Biochemist: A methionine sits between a proline and an aspartate in a loop at this site. The target is a PilZ domain-containing protein from Bacillaceae, and the binder is a nanobody, numbered sequentially rather than by an antibody scheme.

The target sequence is: MRYKREEAFRFQFRTPLEATVKIIHLNRKKQETPSFPAAIMDISPNGTKFKSPMDIAIDENQYLMEISFNLDEKSIRMLGEPVWKKSVGSHSIYGFNGLEDEQTRCEIIQALKEYSKKLYHDLKTKQ

The starting nanobody is: EVQLVESGGGLVQAGGSLRLSCVASGIDIGSTNMAWYRQPPGNERDWVATINAGSPAVADSVKGRFTVSRDNAKNTLYLQMNSLEPEDTATYYCWDLDRDIWGQGTLVTVSS

Structure prediction before any mutation:
Amino acid sequence: MRYKREEAFRFQFRTPLEATVKIIHLNRKKQETPSFPAAIMDISPNGTKFKSPMDIAIDENQYLMEISFNLDEKSIRMLGEPVWKKSVGSHSIYGFNGLEDEQTRCEIIQALKEYSKKLYHDLKTKQ
Amino acid sequence: EVQLVESGGGLVQAGGSLRLSCVASGIDIGSTNMAWYRQPPGNERDWVATINAGSPAVADSVKGRFTVSRDNAKNTLYLQMNSLEPEDTATYYCWDLDRDIWGQGTLVTVSS
């Protein structure tokens, strides 16, 4: 099945991609929180690894979050949960699992294909 | 019950300085992830600064001008604002990220 191989389809950014994160639910309670800054280090149709100056108590609380970013001129929003955290200086790195949303997965796959094609073209012409 | 109370806002001329305070009760800020946000008139709240268990961080737009710190003995979070500009005009809030609790805000108005 395709979902058994989803972790193999992962794109790593040379320069982390600017993003914002918003907490949608905290411990199953709807929140009206402002966004905070993040940068995506890698992405797949099923999740991201991102860094942020915001330190979130993911071990003590259950979070539903929305990560928003632009990829190949498309605005994409991924709803999901942080599943692990690693503290590095003034920042934390998070593993973020997206919820099952086939439309969002398809949008990410298509945007990544176009983004990768433009990067490959740019590298070729720079030679 | 957790309460956060901001103070120190006011009217200041451009180029001036202010220090905001956020006094916490019901939590120990020394072990709490805290942040400063600001809401310019008619806009959404924007992240300004974070102080975690580790090193503090500030938004690029205020880097070199604003400093976040805390005094654990007084259970107080601070925002030192220097070289203020009119675009810094906003209501400033402190936020307990772990509990999603906000203070009431303190208004900063920077005149030209």

Structural biologist: All the structures and outcomes here are computed predictions, untested by experiment.

Biochemist: What happens with N33Q/G54N/S55G, in CDR1 and CDR2?

Structural biologist: Predicted affinity increases greatly, making this the best design so far. Binder Q33 keeps the asparagine's hydrogen bond to the backbone of target D55. G55 gives up the serine's contact with target S90, but N54 takes it over and adds hydrogen bonds to target S92 and the H91 backbone. Those bonds plausibly help, though no edit is isolated.

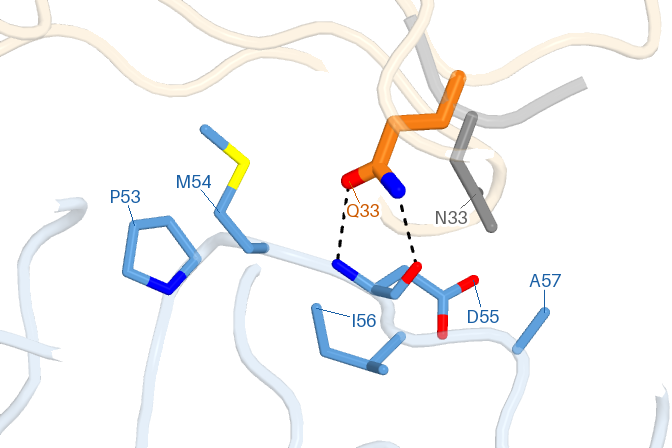
Binder edit N33Q near target M54 and D55, with the old side chain gray, the new one orange and target residues blue. Throughout, dashed lines are the polar contacts of just the one model drawn; a bond that most other predictions lack is treated as absent in the text.

Biochemist: And adding A35E/N54D to that?

Structural biologist: The predicted loss is large. Binder A35, in CDR1, only grazes target M54, while N54 bonds to target H91 and S92. This candidate cannot be placed reliably, so its contacts are unknown. Partly burying either new carboxylate could be costly.

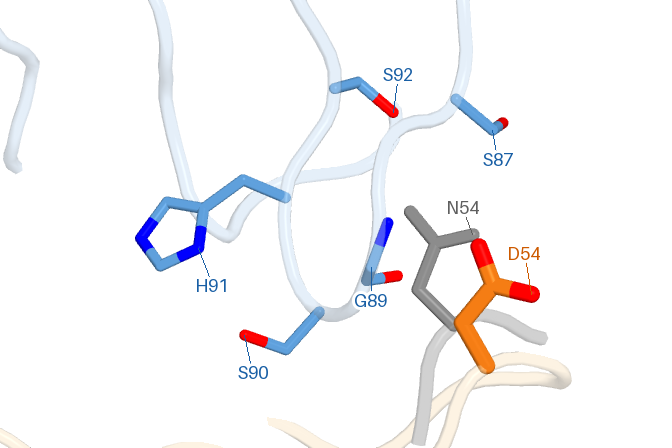
Binder edit N54D, laid onto the earlier pose, near target S90, H91 and S92.

Biochemist: What about Q33K/D100E, which brings in CDR3?

Structural biologist: It scores far below the best design so far, and its placement is uncertain. Binder D100 only brushes target Q31 and T33, and glutamate preserves its charge. I would sooner suspect the lysine, which replaces an amide bonded to the target D55 backbone and cannot accept a hydrogen bond through its side chain.

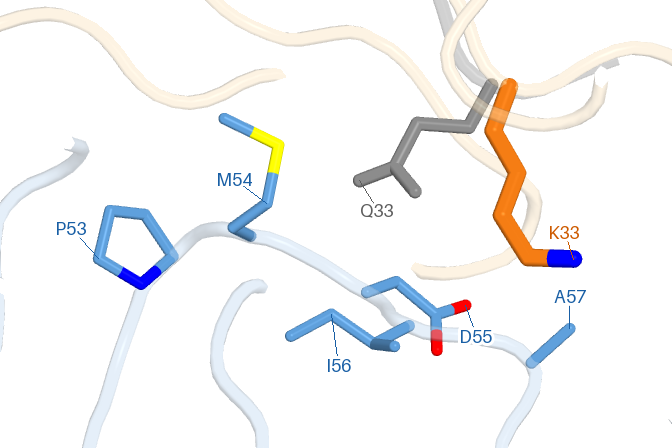
Binder edit Q33K near target M54, D55 and I56.

Biochemist: How does G30S/Q33T/N54G fare?

Structural biologist: Predicted binding is reduced. In CDR1, position 30 makes no lasting contact as either residue, and binder T33 keeps the bond to the target D55 backbone but loses glutamine's packing there. G54 surrenders the bonds to target H91 and S92 and merely skims G89 and S90. Either shortened residue could account for the loss.

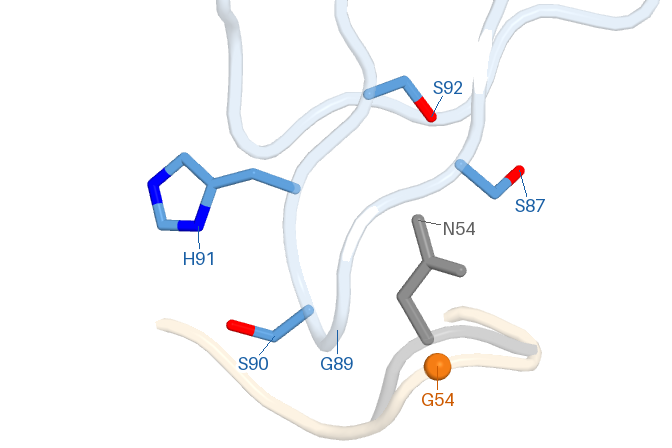
Binder edit N54G near target G89, S90, H91 and S92.

Biochemist: What does A53S/L97F do?

Structural biologist: It brings a predicted gain, and both edits are carried forward. In CDR3, L97 rests against target M54 and I56; F97 keeps both and also reaches target I23 and F36. The larger aromatic ring seems to cover this hydrophobic patch more fully. S53, in CDR2, gains only a glancing touch on target D55, so phenylalanine is the likelier contributor, though the edits come together.

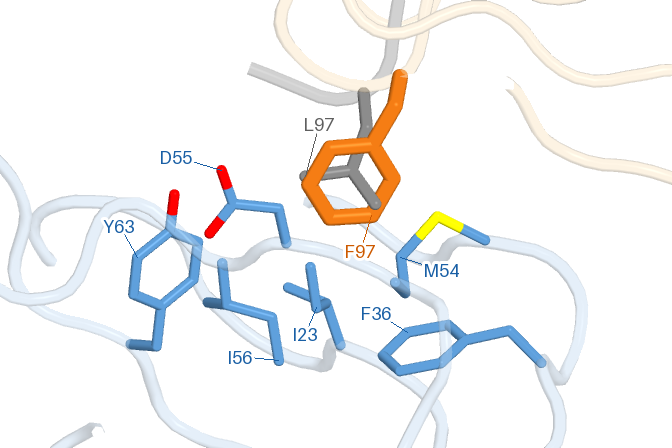
Binder edit L97F among target I23, F36, M54 and I56.

Biochemist: And Q33R/T50V/N52H?

Structural biologist: Predicted affinity decreases sharply, with no dependable pose. Beforehand, binder Q33 and N52 hydrogen bond to the backbone of target D55 and P53, respectively, while T50 in CDR2 lightly touches target P53 and M54. Backbone bonds demand precise distances and angles, which the bulkier arginine and histidine may fail to meet.

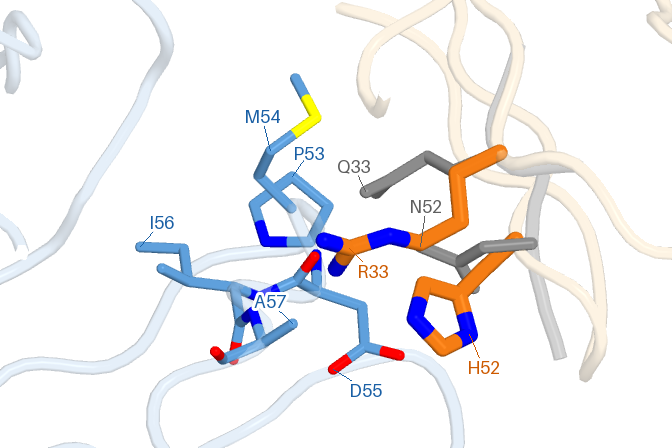
Binder edits Q33R/N52H, laid onto the earlier pose, near target P53, M54 and D55.

Biochemist: Where does N54L/D100E land?

Structural biologist: Predicted binding is essentially unchanged, so the best design so far stands. L54 loses the hydrogen bond to target S92 but lies against S90 and H91. Position 100 shifts its contact from target Q31 to T33, and binder A57 settles against target P53. New packing may offset the lost bond. Tolerance of D100E here also points toward Q33K as the trouble in that earlier pair.

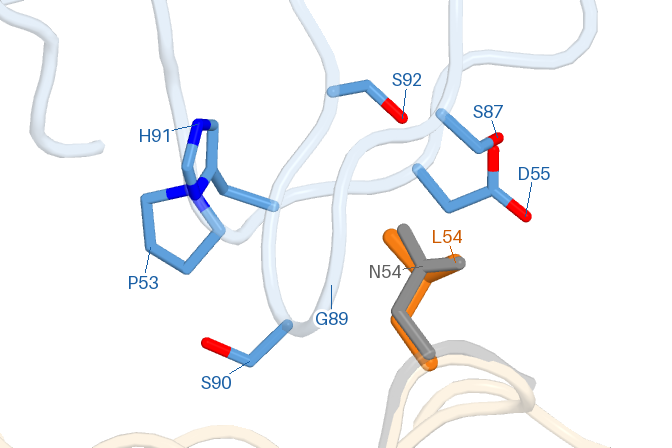
Binder edit N54L near target S90, H91 and S92.

Biochemist: What follows from N52Y/W95S?

Structural biologist: A large predicted loss, with the nanobody docking differently. Position 52 gives up its bond to the target P53 backbone, and the tyrosine lies against target T20, F36 and P37 instead. In CDR3, W95 covers target T33 and P34, whereas the small serine holds no stable contact. Removing both supports may be what lets the binder shift.

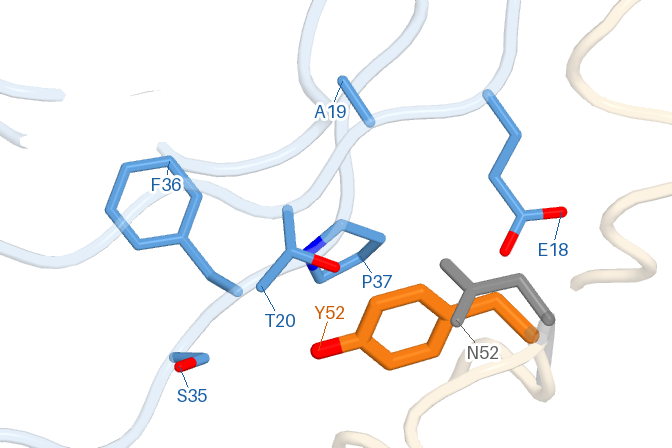
Binder edit N52Y near target T20, F36 and P37, with the earlier binder laid onto this candidate's pose.

Biochemist: How about Q33L/T50K/N54S?

Structural biologist: This candidate scores far below the best design so far. Without a trustworthy pose, I can only reason from the old contacts. Leucine has no polar group to offer the target D55 backbone, lysine brings charge near the nonpolar target P53 and M54, and serine may be too short to reach target S92.

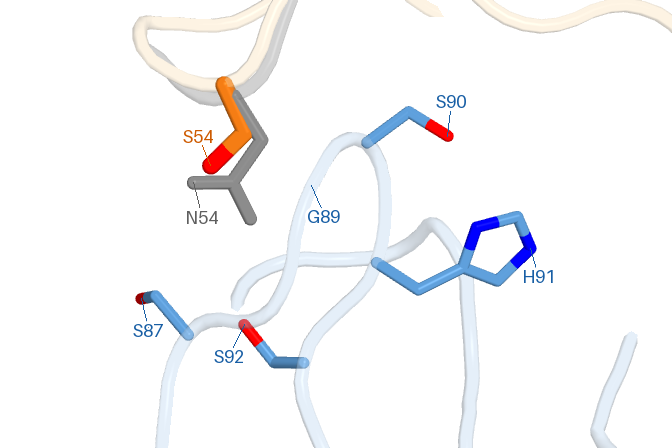
Binder edit N54S, laid onto the earlier pose, near target S90, H91 and S92.

Biochemist: And N52Y/D100Q?

Structural biologist: Predicted affinity decreases. Y52 leans on target D55 but lacks asparagine's bond to the P53 backbone. Q100 touches target T33 as well as Q31, and binder N54 adds contact with target H91. The extra packing apparently fails to make up for the missing hydrogen bond.

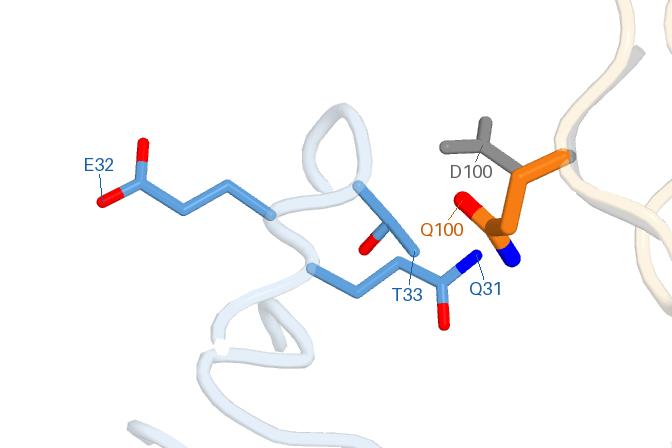
Binder edit D100Q near target Q31, E32 and T33.

Biochemist: What is the result of Q33Y/A57L/W95L?

Structural biologist: Predicted binding is greatly reduced, and no convincing pose emerges. Tyrosine puts a bulky ring where glutamine meets target M54 and D55. In CDR2, L57 enlarges a residue that just reaches target P53, while L95 removes the broad ring lying on target T33 and P34. Crowding, lost packing or both could be responsible.

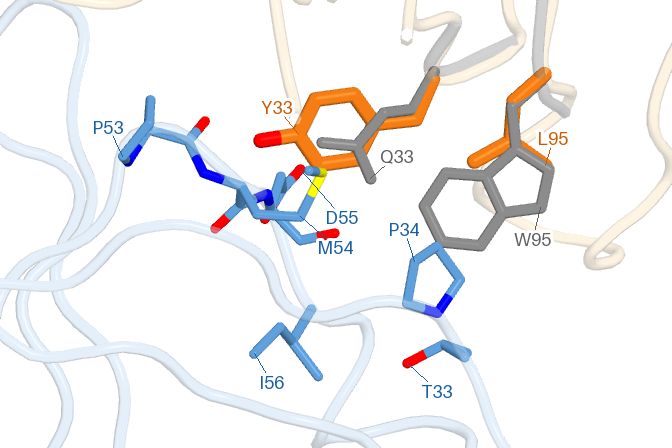
Binder edits Q33Y/W95L, laid onto the earlier pose, near target T33, P34, M54 and D55.

Biochemist: What about Q33R/N54Y?

Structural biologist: The predicted loss is large, and the new contacts cannot be read with confidence. The edits replace the amides bonded to the target D55 backbone and to target S92. Arginine might look like a natural partner for that aspartate, but the existing bond is to its backbone, so fit may matter more than charge. The tyrosine could also contribute.

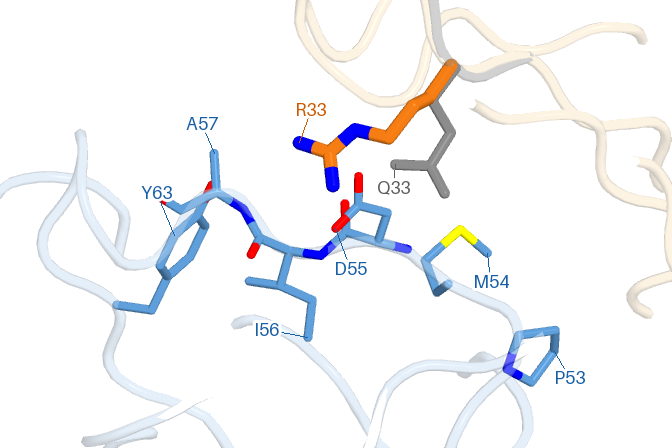
Binder edit Q33R, laid onto the earlier pose, near target M54, D55 and Y63.

Biochemist: How does A57S/D100R compare?

Structural biologist: It scores above the best design so far and takes its place. Where D100 simply rests against target Q31, the longer arginine hydrogen bonds to it and also lies along target T33. S57 only skims target P53, S90 and H91. Arginine's reach is a plausible explanation, but the contacts tell a mixed story: binder N54 loses its bond to target S92, W95 its contact with target T33, and F97 its contact with target I23.

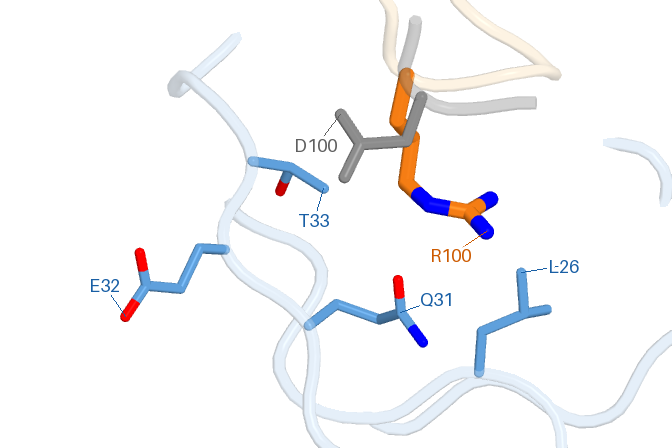
Binder edit D100R near target L26, Q31 and T33.

Biochemist: And N52T/N54F on that background?

Structural biologist: Predicted binding is reduced. F54 spreads beyond target S90 to S87 and H91, but T52 loses the backbone bond to target P53 and hardly reaches the loop. Framework residue W47 also loses its packing against that proline. A looser hold there probably outweighs the ring's added contact.

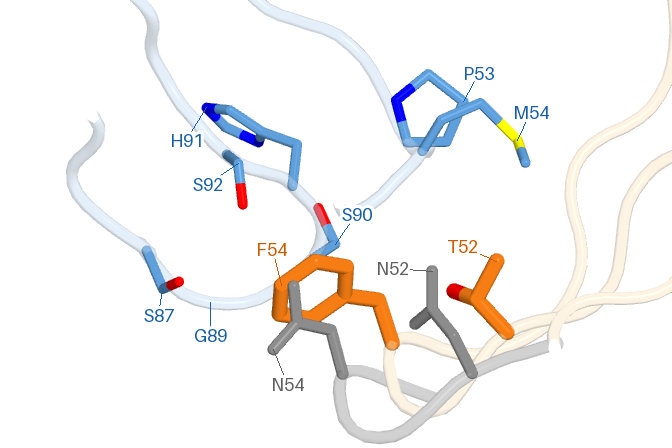
Binder edits N52T/N54F near target P53, M54, S87, S90 and H91.

Biochemist: What happens with N52Q/R100P?

Structural biologist: Predicted affinity decreases steeply. Q52 retains the bond to the target P53 backbone, and binder F97 regains target I23. P100 still touches target Q31 but loses the hydrogen bond and the contact with target T33. Contacts alone hardly explain so large a drop; proline may distort CDR3, or the longer glutamine may fit with strain.

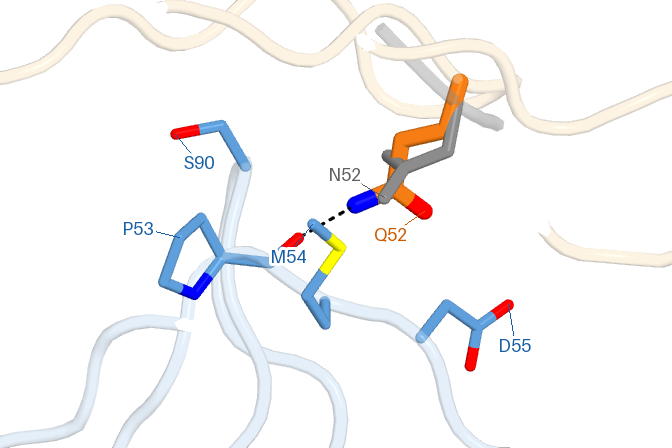
Binder edit N52Q near target P53, M54 and D55.

Biochemist: And F97S/R100K?

Structural biologist: That gives a predicted loss. Phenylalanine covers target F36 and M54, whereas serine scarcely reaches M54. Lysine keeps the positive charge and the contact with target T33 but loses target Q31. Both the uncovered hydrophobic patch and the missing hydrogen bond could matter.

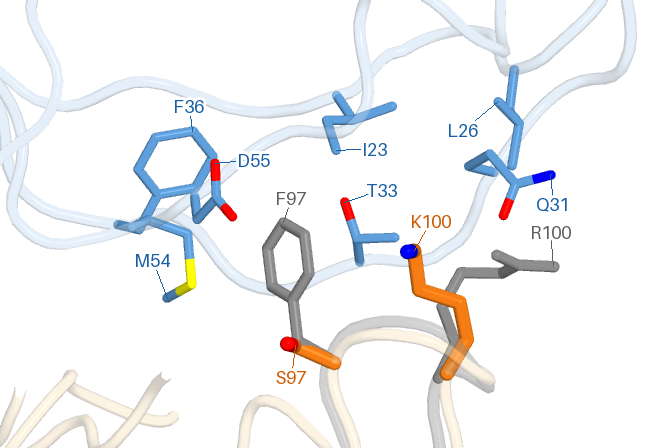
Binder edits F97S/R100K near target Q31, T33, F36 and M54.

Biochemist: Which design comes out best overall?

Structural biologist: The one carrying N33Q/A53S/G54N/S55G/A57S/L97F/D100R. Its predicted binding is greatly improved over the start, and its interface is modelled with confidence.

Its sequence is: EVQLVESGGGLVQAGGSLRLSCVASGIDIGSTQMAWYRQPPGNERDWVATINSNGPSVADSVKGRFTVSRDNAKNTLYLQMNSLEPEDTATYYCWDFDRRIWGQGTLVTVSS

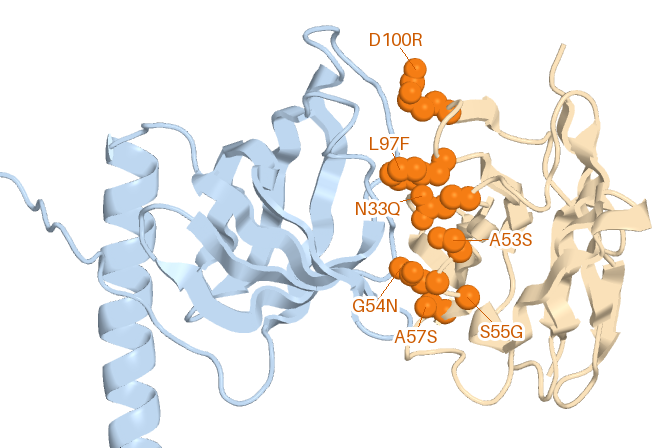
The final complex, with the target pale blue, the binder pale orange and side chains that differ from the start as orange spheres.

Biochemist: So what does this target want from a binder?

Structural biologist: The predictions favor amides that bond to the backbone on either side of target M54: glutamine at binder position 33 and asparagine at 52. They also favor an aromatic ring at 97 over target F36 and M54, and arginine at 100 reaching target Q31 and T33. These preferences are inferred from combined edits. Position 54, beside target S90, seems more flexible, with asparagine retained and leucine tolerated.

Around these, binder Y37, W95 and W102 gather on target P34, with Y37 also bonding to the target S35 backbone. Binder W47 covers target P37 and P53, and T50 meets target M54. Binder D60 sits near the like-charged target E18, a possible repulsion that no candidate probes.

The predictions argue against positive or large hydrophobic side chains at 33, replacing N52, shrinking the rings at 95 and 97, proline at 100, and acids at 35 and 54 together.